Researcher: The target is a DUF559 domain-containing protein from Robertkochia marina: MWKGANQQTFLKARELRRHTTESESVMKTLLNSNQFKAYKFRYQHPLGIYIVDFYSHRLQLVIEVDGEYHNTKKQIEFDNKRTEFLEYHNLKVIRFSNRMVLNNIKQVELALRSLIENNFPSAL

The starting nanobody, numbered sequentially like the target, is: QVQLVESGGGLVQAGGSLRLSCAASGFTYPITFDYWYRQAPGKEREWVAAILVVTGFTEYADSVKGRFTISRDNAKNTVYLQMNSLKPEDTAVYYCYVDNLGDYWGQGTQVTVSA

Backbone model:
């Protein structure tokens, strides 16, 4: 049972994880809405050794909801390797902060519409 | 080839101002997000500000809110960081970062704020 200084670290980790889960739920709701449901974004989709937050095969698009504004050197290197892997497989990646998703979902909606319109192949 | 070129760093007295620029070139798609990060000696890199290009929406770290302003000239594909009321604790290497279907970092520009 961890107490004292470890308890403070544990409580911080729980709170951060809870906000990440909330933002992913909000994003999932947006992506299942009428304007995006046709792209069939899959939640927590496996791609190689990685699991991505949201994936649309039709768009070849990965959406990540990042929980951090403060990047450590190790986390930056991990994120770079993940991005290199996804780009090597011709997947496009866009990241939104938890903050933006939780507090400014309309901005996320507008950004996604613009990004998809600019990058969606002529179809049908 | 993608290039991010920062400029505008330097030495300034506390209470002063600096304007950083980051000119972006070589992107195939329109830039979606511009960010500023900074790294002080012996510390981890930290996020400072972000702008969503399509809407102009901005966010700031609590430590700089009200003092720093991120902005963009879309015609020049250049993002700016106006830094006012500078404090010695703002001393760091400042990096521009672009999240545009990939991760792109500039090489950084030094900002030093003397007491």
């Amino acid at each position: 049972m961890w107490k004292g200084a470890n308890q403070q670290t544990f409580l911080k980790a729980r709170e951060l994880r809870r906000h990440t889960t909330e933002s992913e739920s909000v994003m999932k709701t947006l992506l299942n809405s009428n304007q995006f449901k046709a792209y069939k974004f899959r939640y927590q989709h496996p791609l190689g050794i990685y699991i991505v937050d949201f994936y649309s095969h039709r768009l070849q698009l990965v959406i990540e909801v990042d929980g951090e504004y403060h990047n450590t050197k190790k986390q930056i290197e991990f994120d770079n390797k993940r991005t290199e892997f996804l780009e090597y497989h011709n997947l496009k990646v866009i990241r939104f902060s938890n903050r933006m998703v939780l507090n400014n979902i309309k901005q996320v909606e507008l950004a996604l519409r613009s990004l998809i319109e600019n990058n969606f192949p002529s179809a049908l | 080839q993608v290039q991010l070129v920062e400029s505008g760093g330097g030495l300034v007295q506390a209470g002063g101002s600096l304007r950083l620029s980051c000119a972006a070139s070589g992107f195939t798609y329109p830039i979606t997000f511009d960010y500023w990060y900074r790294q002080a000696p012996g510390k981890e890199r930290e996020w400072v500000a972000a702008i969503l290009v399509v809407t102009g929406f901005t966010e700031y770290a609590d430590s700089v809110k009200g003092r720093f302003t991120i902005s963009r000239d879309n015609a020049k594909n250049t993002v700016y960081l106006q830094m006012n009321s500078l404090k010695p604790e703002d001393t760091a290497v400042y990096y521009c970062y672009v999240d545009n279907l990939g991760d792109y970092w500039g090489q950084g520009t030094q900002v030093t704020v003397s007491a």

The structures here are modelled, so read every effect on binding as a prediction.

What happens with threonine in place of the nanobody's Asp99, in CDR3?

Modeller: Computed binding goes down. Asp99 hydrogen-bonds to the backbone of target Arg95, on a strand. The mutant has no reliable pose, but branched threonine may reach that backbone less easily.

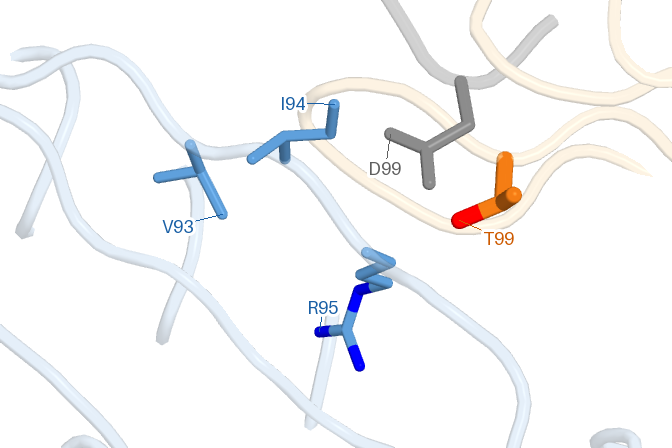
Threonine (orange) replaces Asp99 (gray) beside target Val93, Ile94 and Arg95 (blue). Each close-up shows one of several predicted models, with close polar atoms joined by dashes; some don't hold up in repeat predictions, and the text doesn't count them.

Researcher: And arginine in place of Leu101, also in CDR3?

Modeller: It is a poorer predicted binder. Leu101 rests against target Lys92, Leu115 and Asn119 and pairs its backbone with Val93. The new pose is uncertain, though a positive charge plausibly suits this partly greasy, lysine-flanked patch badly.

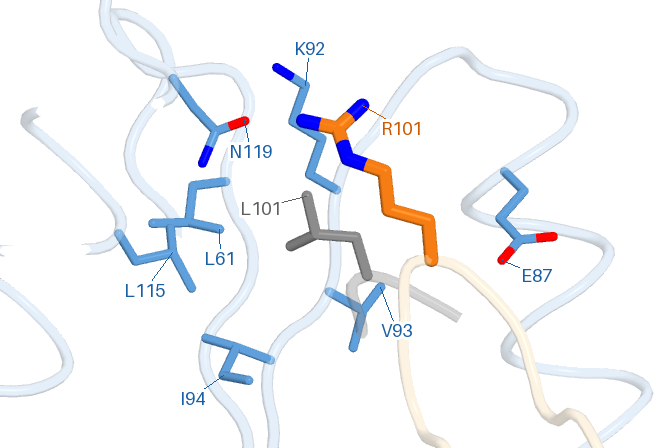
Arginine replacing Leu101, overlaid on the template pose near target Lys92, Val93, Leu115 and Asn119.

Researcher: What about serine in place of Thr55, in CDR2?

Modeller: Computed binding goes up, and this mutant becomes the template. Serine keeps the hydrogen bond to target Gln107 but gives up threonine's packing on Gln107 and Leu110. Binder Val54 shifts from target Ala111 to Leu110, while binder Arg45 loses a backbone bond to target Asn71. Removing the methyl may let CDR2 settle better against the helix.

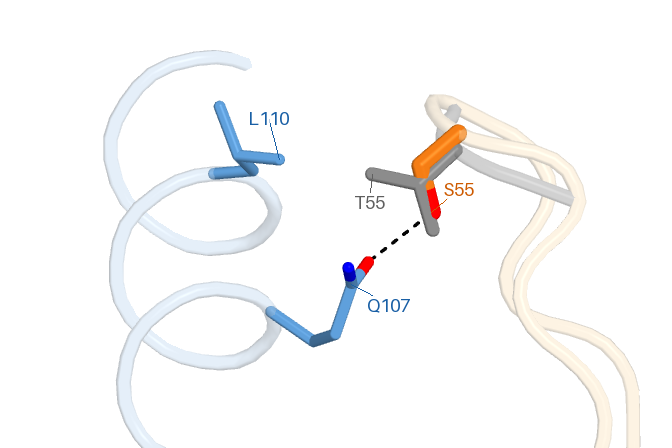
Serine replacing Thr55 beside target Gln107 and Leu110.

Researcher: Tryptophan in place of Phe57, in the same loop?

Modeller: Computed binding goes down sharply. Phe57 lies against target Met100, Asn104 and Gln107. Tryptophan cannot be placed with confidence, and its double ring may be too large here.

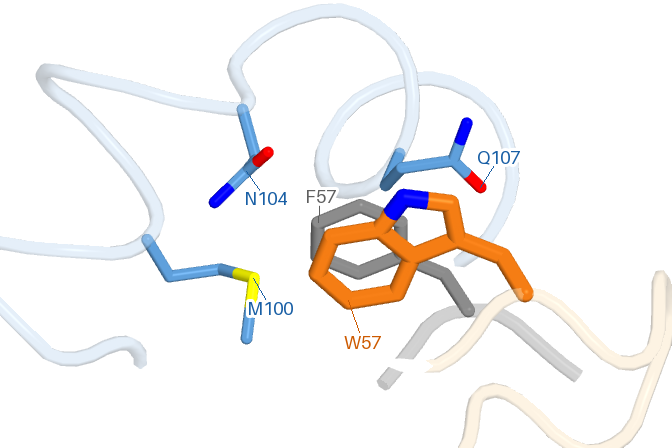
Tryptophan replacing Phe57 near target Met100, Asn104 and Gln107.

Researcher: How does phenylalanine in place of CDR2's Leu52 fare?

Modeller: It is a much poorer predicted binder, with no dependable pose. Leu52 touches Gln107 and Ala111 on the target helix, where a rigid ring may not fit.

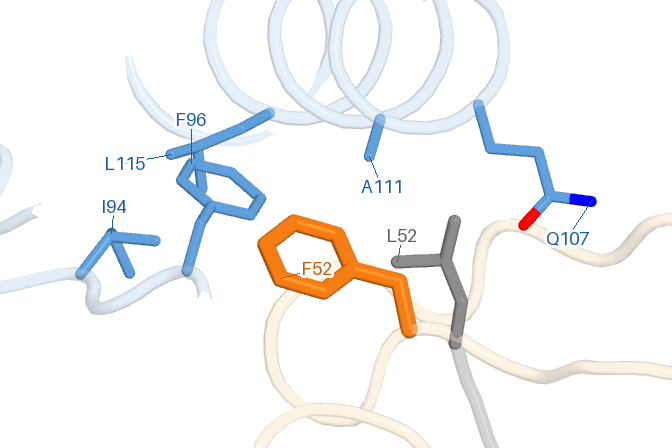
Phenylalanine replacing Leu52 near target Phe96, Gln107 and Ala111.

Researcher: Over in CDR1, what does arginine in place of Tyr29 do?

Modeller: This is a better predicted binder and the new template. Tyrosine hydrogen-bonds to target Lys92 and packs against Asn119. Arginine keeps the Asn119 contact and bonds instead to the backbone of Asn118, probably helped by its reach and its hydrogen-bond donors. Binder Tyr35 and Glu59 also engage target Tyr69, and binder Leu101 picks up target Phe120.

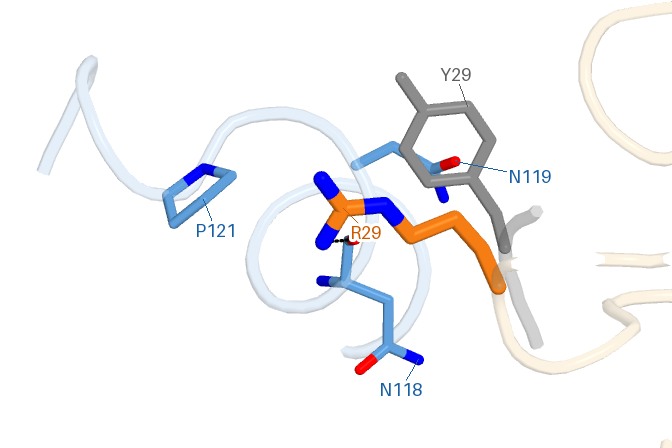
Arginine replacing Tyr29 near target Asn118 and Asn119, with the earlier binder overlaid on the new pose.

Researcher: And glycine in place of Asp103, in CDR3?

Modeller: Computed binding goes down steeply. In this template Asp103 only grazes target Arg95. Glycine makes no lasting contact, although binder Gly102 gains a backbone bond to target Val93. The contacts do not explain so large a drop; lost negative charge or a looser loop might.

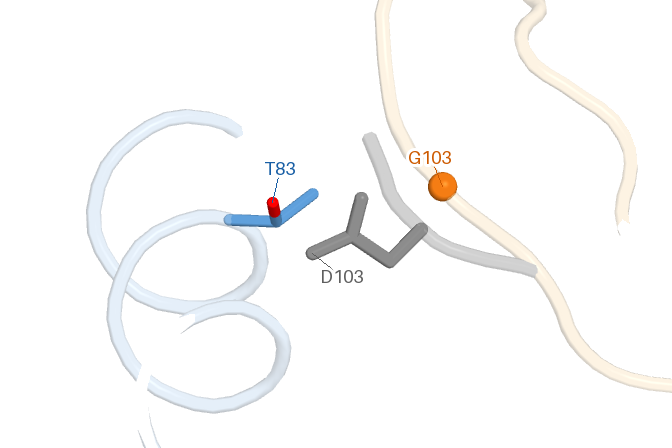
Glycine replacing Asp103 near target Thr83, with the earlier binder overlaid on the new pose.

Researcher: What about threonine in place of Phe57?

Modeller: That makes a far poorer predicted binder, with an unresolved pose. A small polar side chain probably cannot cover target Met100, Asn104 and Gln107 as the ring does.

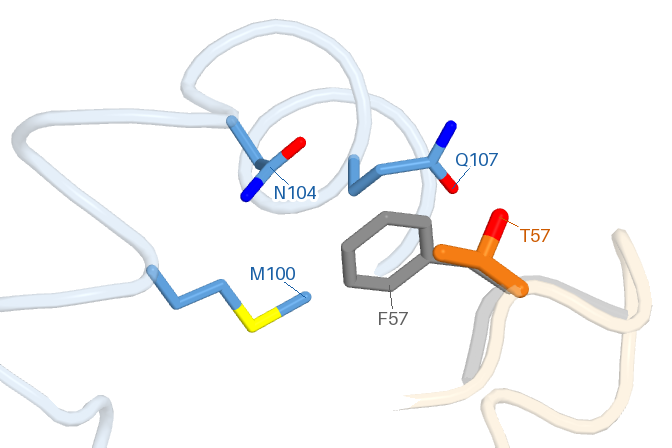
Threonine replacing Phe57, overlaid on the template pose by target Met100, Asn104 and Gln107.

Researcher: Suppose glutamate in place of CDR1's Asp34 accompanies glycine in place of Asp103?

Modeller: Computed binding is about level, so the template stays. Gly103 brushes target Glu87 where aspartate brushed Arg95, and binder Gly102 again bonds to target Val93. Since the glycine alone is costly, Glu34 appears to compensate. Neither acid at position 34 touches the target steadily, so the contacts do not show how.

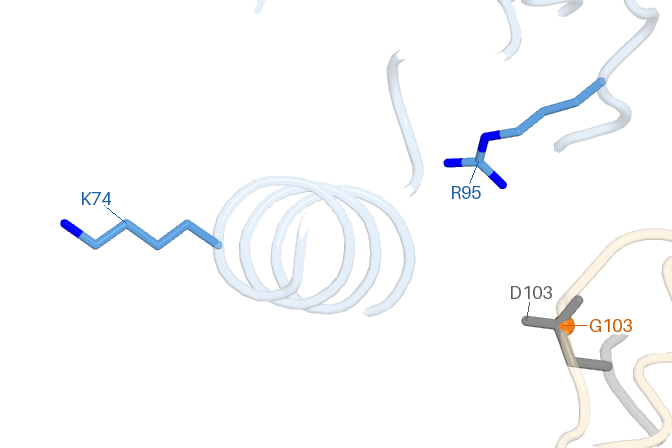
Glycine replacing Asp103 in the double mutant, with target Lys74 and Arg95.

Researcher: Tryptophan in place of Tyr35, in CDR1?

Modeller: Computed binding goes down a long way. Tyr35 packs against Tyr69 in a target loop. The mutant's placement is unreliable, but the larger ring may disturb that aromatic pairing.

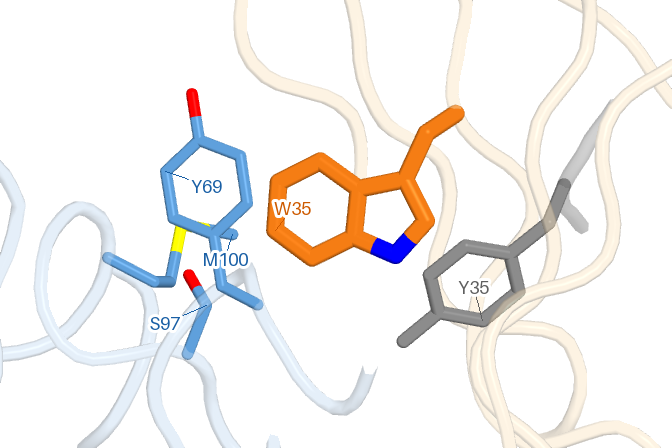
Tryptophan replacing Tyr35 near target Tyr69, Ser97 and Met100.

Researcher: How about valine in place of Tyr35, with glutamine in place of Asp99?

Modeller: The pair gives a much poorer predicted binder. Valine hardly reaches target Tyr69. Glutamine packs on target Ile94 and Arg95 and bonds to the Arg95 backbone, where this template's aspartate only skims the strand. Those gains may not offset the lost ring or charge, but the two changes cannot be separated.

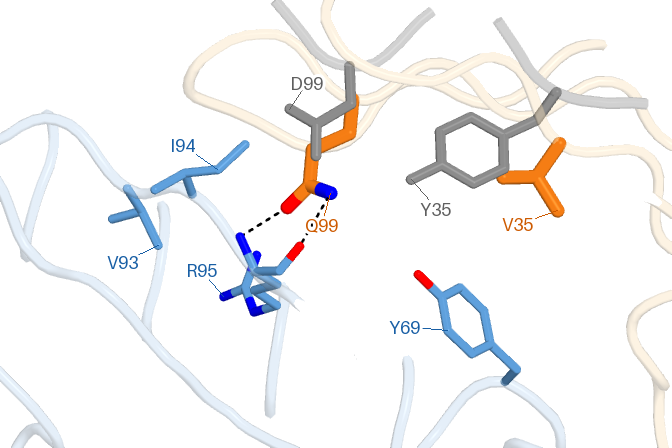
Valine replacing Tyr35 and glutamine replacing Asp99, with target Tyr69, Ile94 and Arg95.

Researcher: And serine in place of Phe57?

Modeller: Computed binding goes down heavily, and no clear pose emerges. Serine likely leaves the target surface around Met100 uncovered. With larger and smaller replacements both faring badly, phenylalanine seems closely matched to this spot.

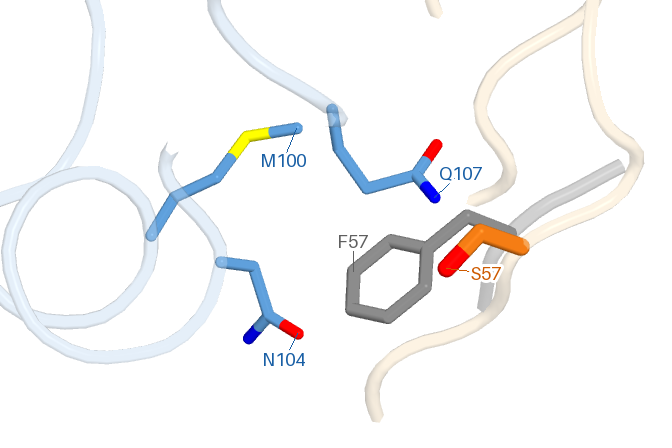
Serine replacing Phe57, overlaid on the template pose by target Met100, Asn104 and Gln107.

Researcher: What does alanine in place of Leu52 do?

Modeller: It too is a far poorer predicted binder, its pose uncertain. A lone methyl probably falls short of target Gln107 and Ala111. Taken with phenylalanine, this suggests a space sized for leucine.

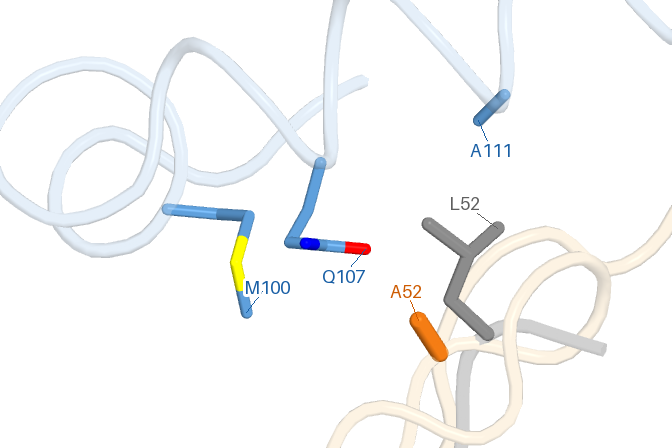
Alanine replacing Leu52 near target Met100, Gln107 and Ala111.

Researcher: Leucine in place of Val54, in CDR2?

Modeller: Computed binding goes down sharply. Val54 sits against Leu110 and Ser114 on the target helix. Without a trustworthy pose, I can only infer that the longer side chain crowds them.

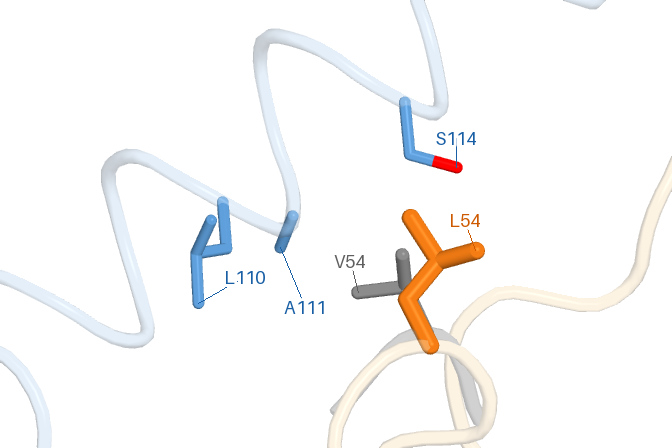
Leucine replacing Val54, overlaid on the template pose by target Leu110, Ala111 and Ser114.

Researcher: What about phenylalanine in place of Leu52 plus valine in place of Leu101?

Modeller: This mutant is a much poorer predicted binder and has no settled pose. Shortening Leu101 could weaken its packing on target Lys92, Leu115, Asn119 and Phe120. However, Phe52 is already damaging alone, so valine's share is unknown.

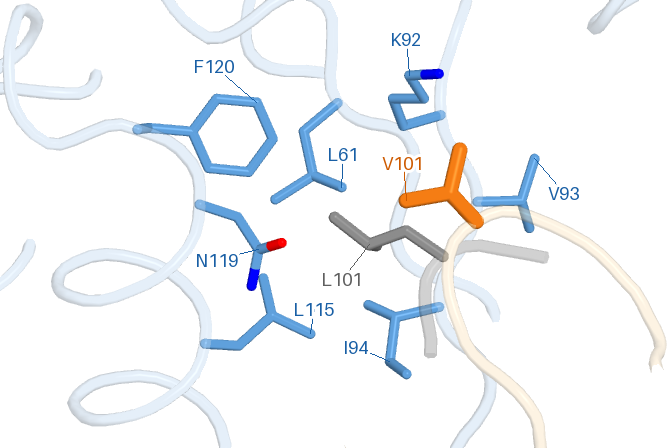
Valine replacing Leu101, overlaid on the template pose near target Lys92, Leu115, Asn119 and Phe120.

Researcher: Within CDR1, isoleucine in place of Thr32 and glutamate in place of Asp34?

Modeller: Computed binding goes up, and both changes enter the template. Thr32 only brushes target Ala111 and Leu115, whereas isoleucine packs against Ile94 and Leu115, a sensible match for that hydrophobic surface. Binder Leu101 trades target Leu115 for Ile94. Position 34 still has no steady contact, but isoleucine is not tested alone, so the credit stays with the pair.

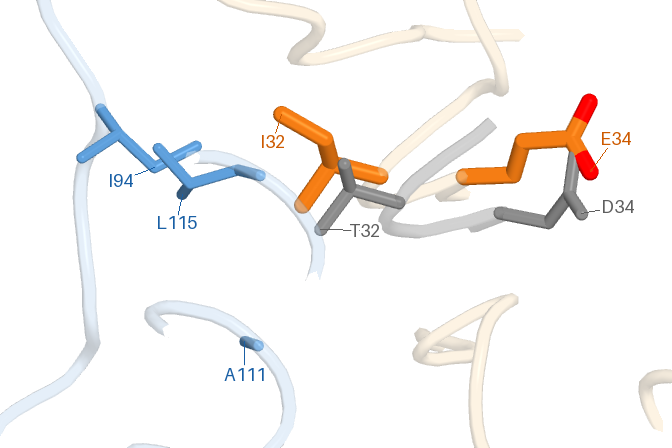
Isoleucine replacing Thr32 and glutamate replacing Asp34, with target Ile94, Ala111 and Leu115.

Researcher: Valine in place of Tyr35, together with methionine in place of CDR2's Glu59?

Modeller: Computed binding goes down steeply, leaving the pose in doubt. Both original residues hold target Tyr69, Tyr35 by packing and Glu59 by a hydrogen bond. Losing the ring, the carboxylate or both could release that loop.

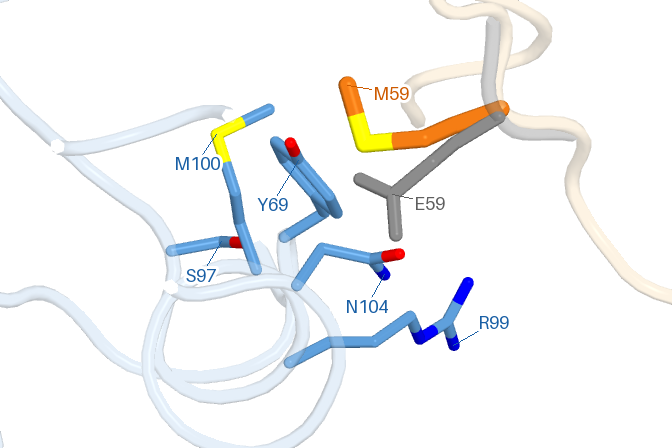
Methionine replacing Glu59, overlaid on the template pose near target Tyr69 and Arg99.

Researcher: And leucine in place of CDR1's Phe33, with isoleucine in place of Leu101?

Modeller: It is a far poorer predicted binder that cannot be positioned reliably. Phe33 covers target Ile94, Phe96 and Met100, and Leu101 meets target Lys92, Ile94, Asn119 and Phe120. Both replacements are hydrophobic, so shape probably matters, though either could be responsible.

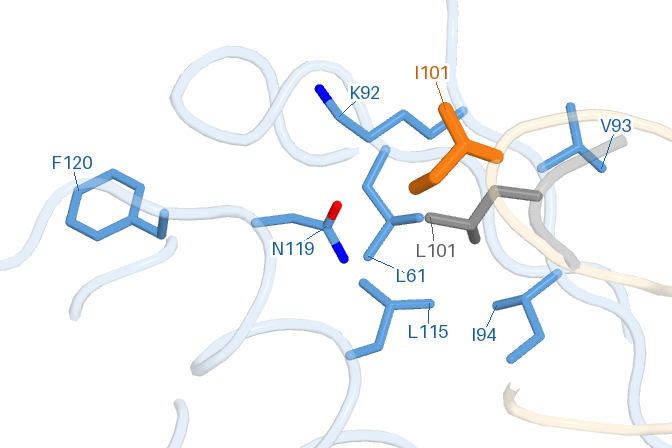
Isoleucine replacing Leu101 near target Lys92, Ile94, Asn119 and Phe120.

Researcher: What about isoleucine in place of Leu52 and proline in place of Phe57?

Modeller: Computed binding goes down greatly, with no credible pose. Isoleucine branches differently from the leucine beside target Gln107 and Ala111. Proline removes the ring covering target Met100 and may distort CDR2. Neither effect is isolated.

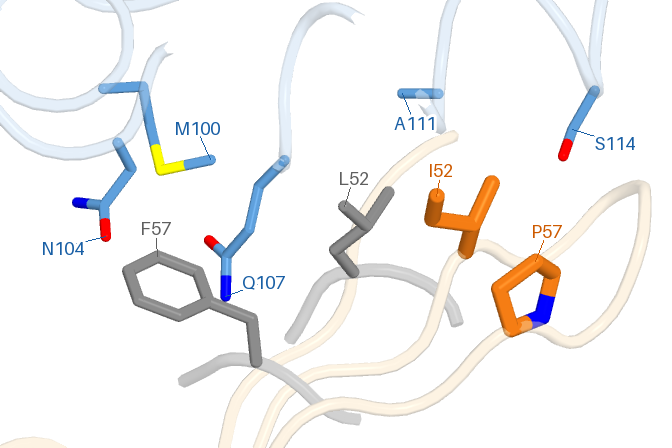
Isoleucine replacing Leu52 and proline replacing Phe57, near target Met100, Gln107 and Ala111.

Researcher: Which design comes out best overall?

Modeller: The template carrying Arg29, Ile32, Glu34 and Ser55 is a far better predicted binder than the start, with a confidently modelled interface. Its sequence is: QVQLVESGGGLVQAGGSLRLSCAASGFTRPIIFEYWYRQAPGKEREWVAAILVVSGFTEYADSVKGRFTISRDNAKNTVYLQMNSLKPEDTAVYYCYVDNLGDYWGQGTQVTVSA

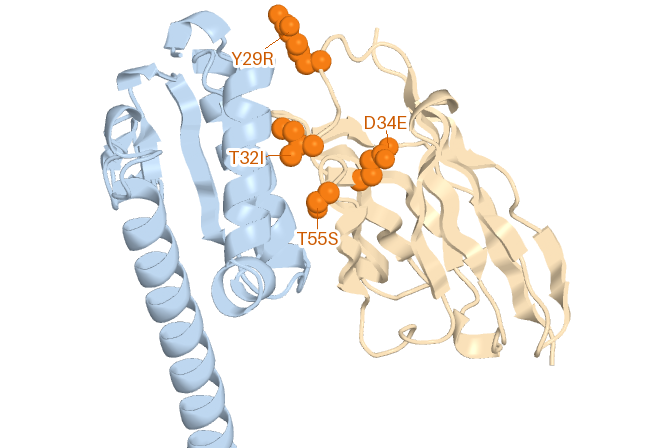
The final complex, with the target pale blue, the binder pale orange and the changed side chains as orange spheres.

Researcher: So what does this target want from a binder?

Modeller: The predictions favor closely fitted hydrophobic side chains. Binder Ile32, Phe33 and Leu101 surround target Ile94, while binder Leu52, Val54 and Phe57 cover the target surface from Met100 to Ser114. Phenylalanine suits position 57, leucine 52 and compact valine 54.

Around that core, they favor a small hydroxyl at binder position 55 for target Gln107, and arginine at 29 beside target Asn119. Binder Tyr35 and Glu59 hold target Tyr69. Aspartates at binder positions 99 and 103 meet target Arg95 through a backbone hydrogen bond and a salt bridge, respectively. Glu34 is worth keeping, though its role is unexplained.

Avoid enlarging or shrinking binder residues 52 and 57, adding bulk at 35 or 54, putting a positive charge at 101, or stripping the side chain from 103 on its own.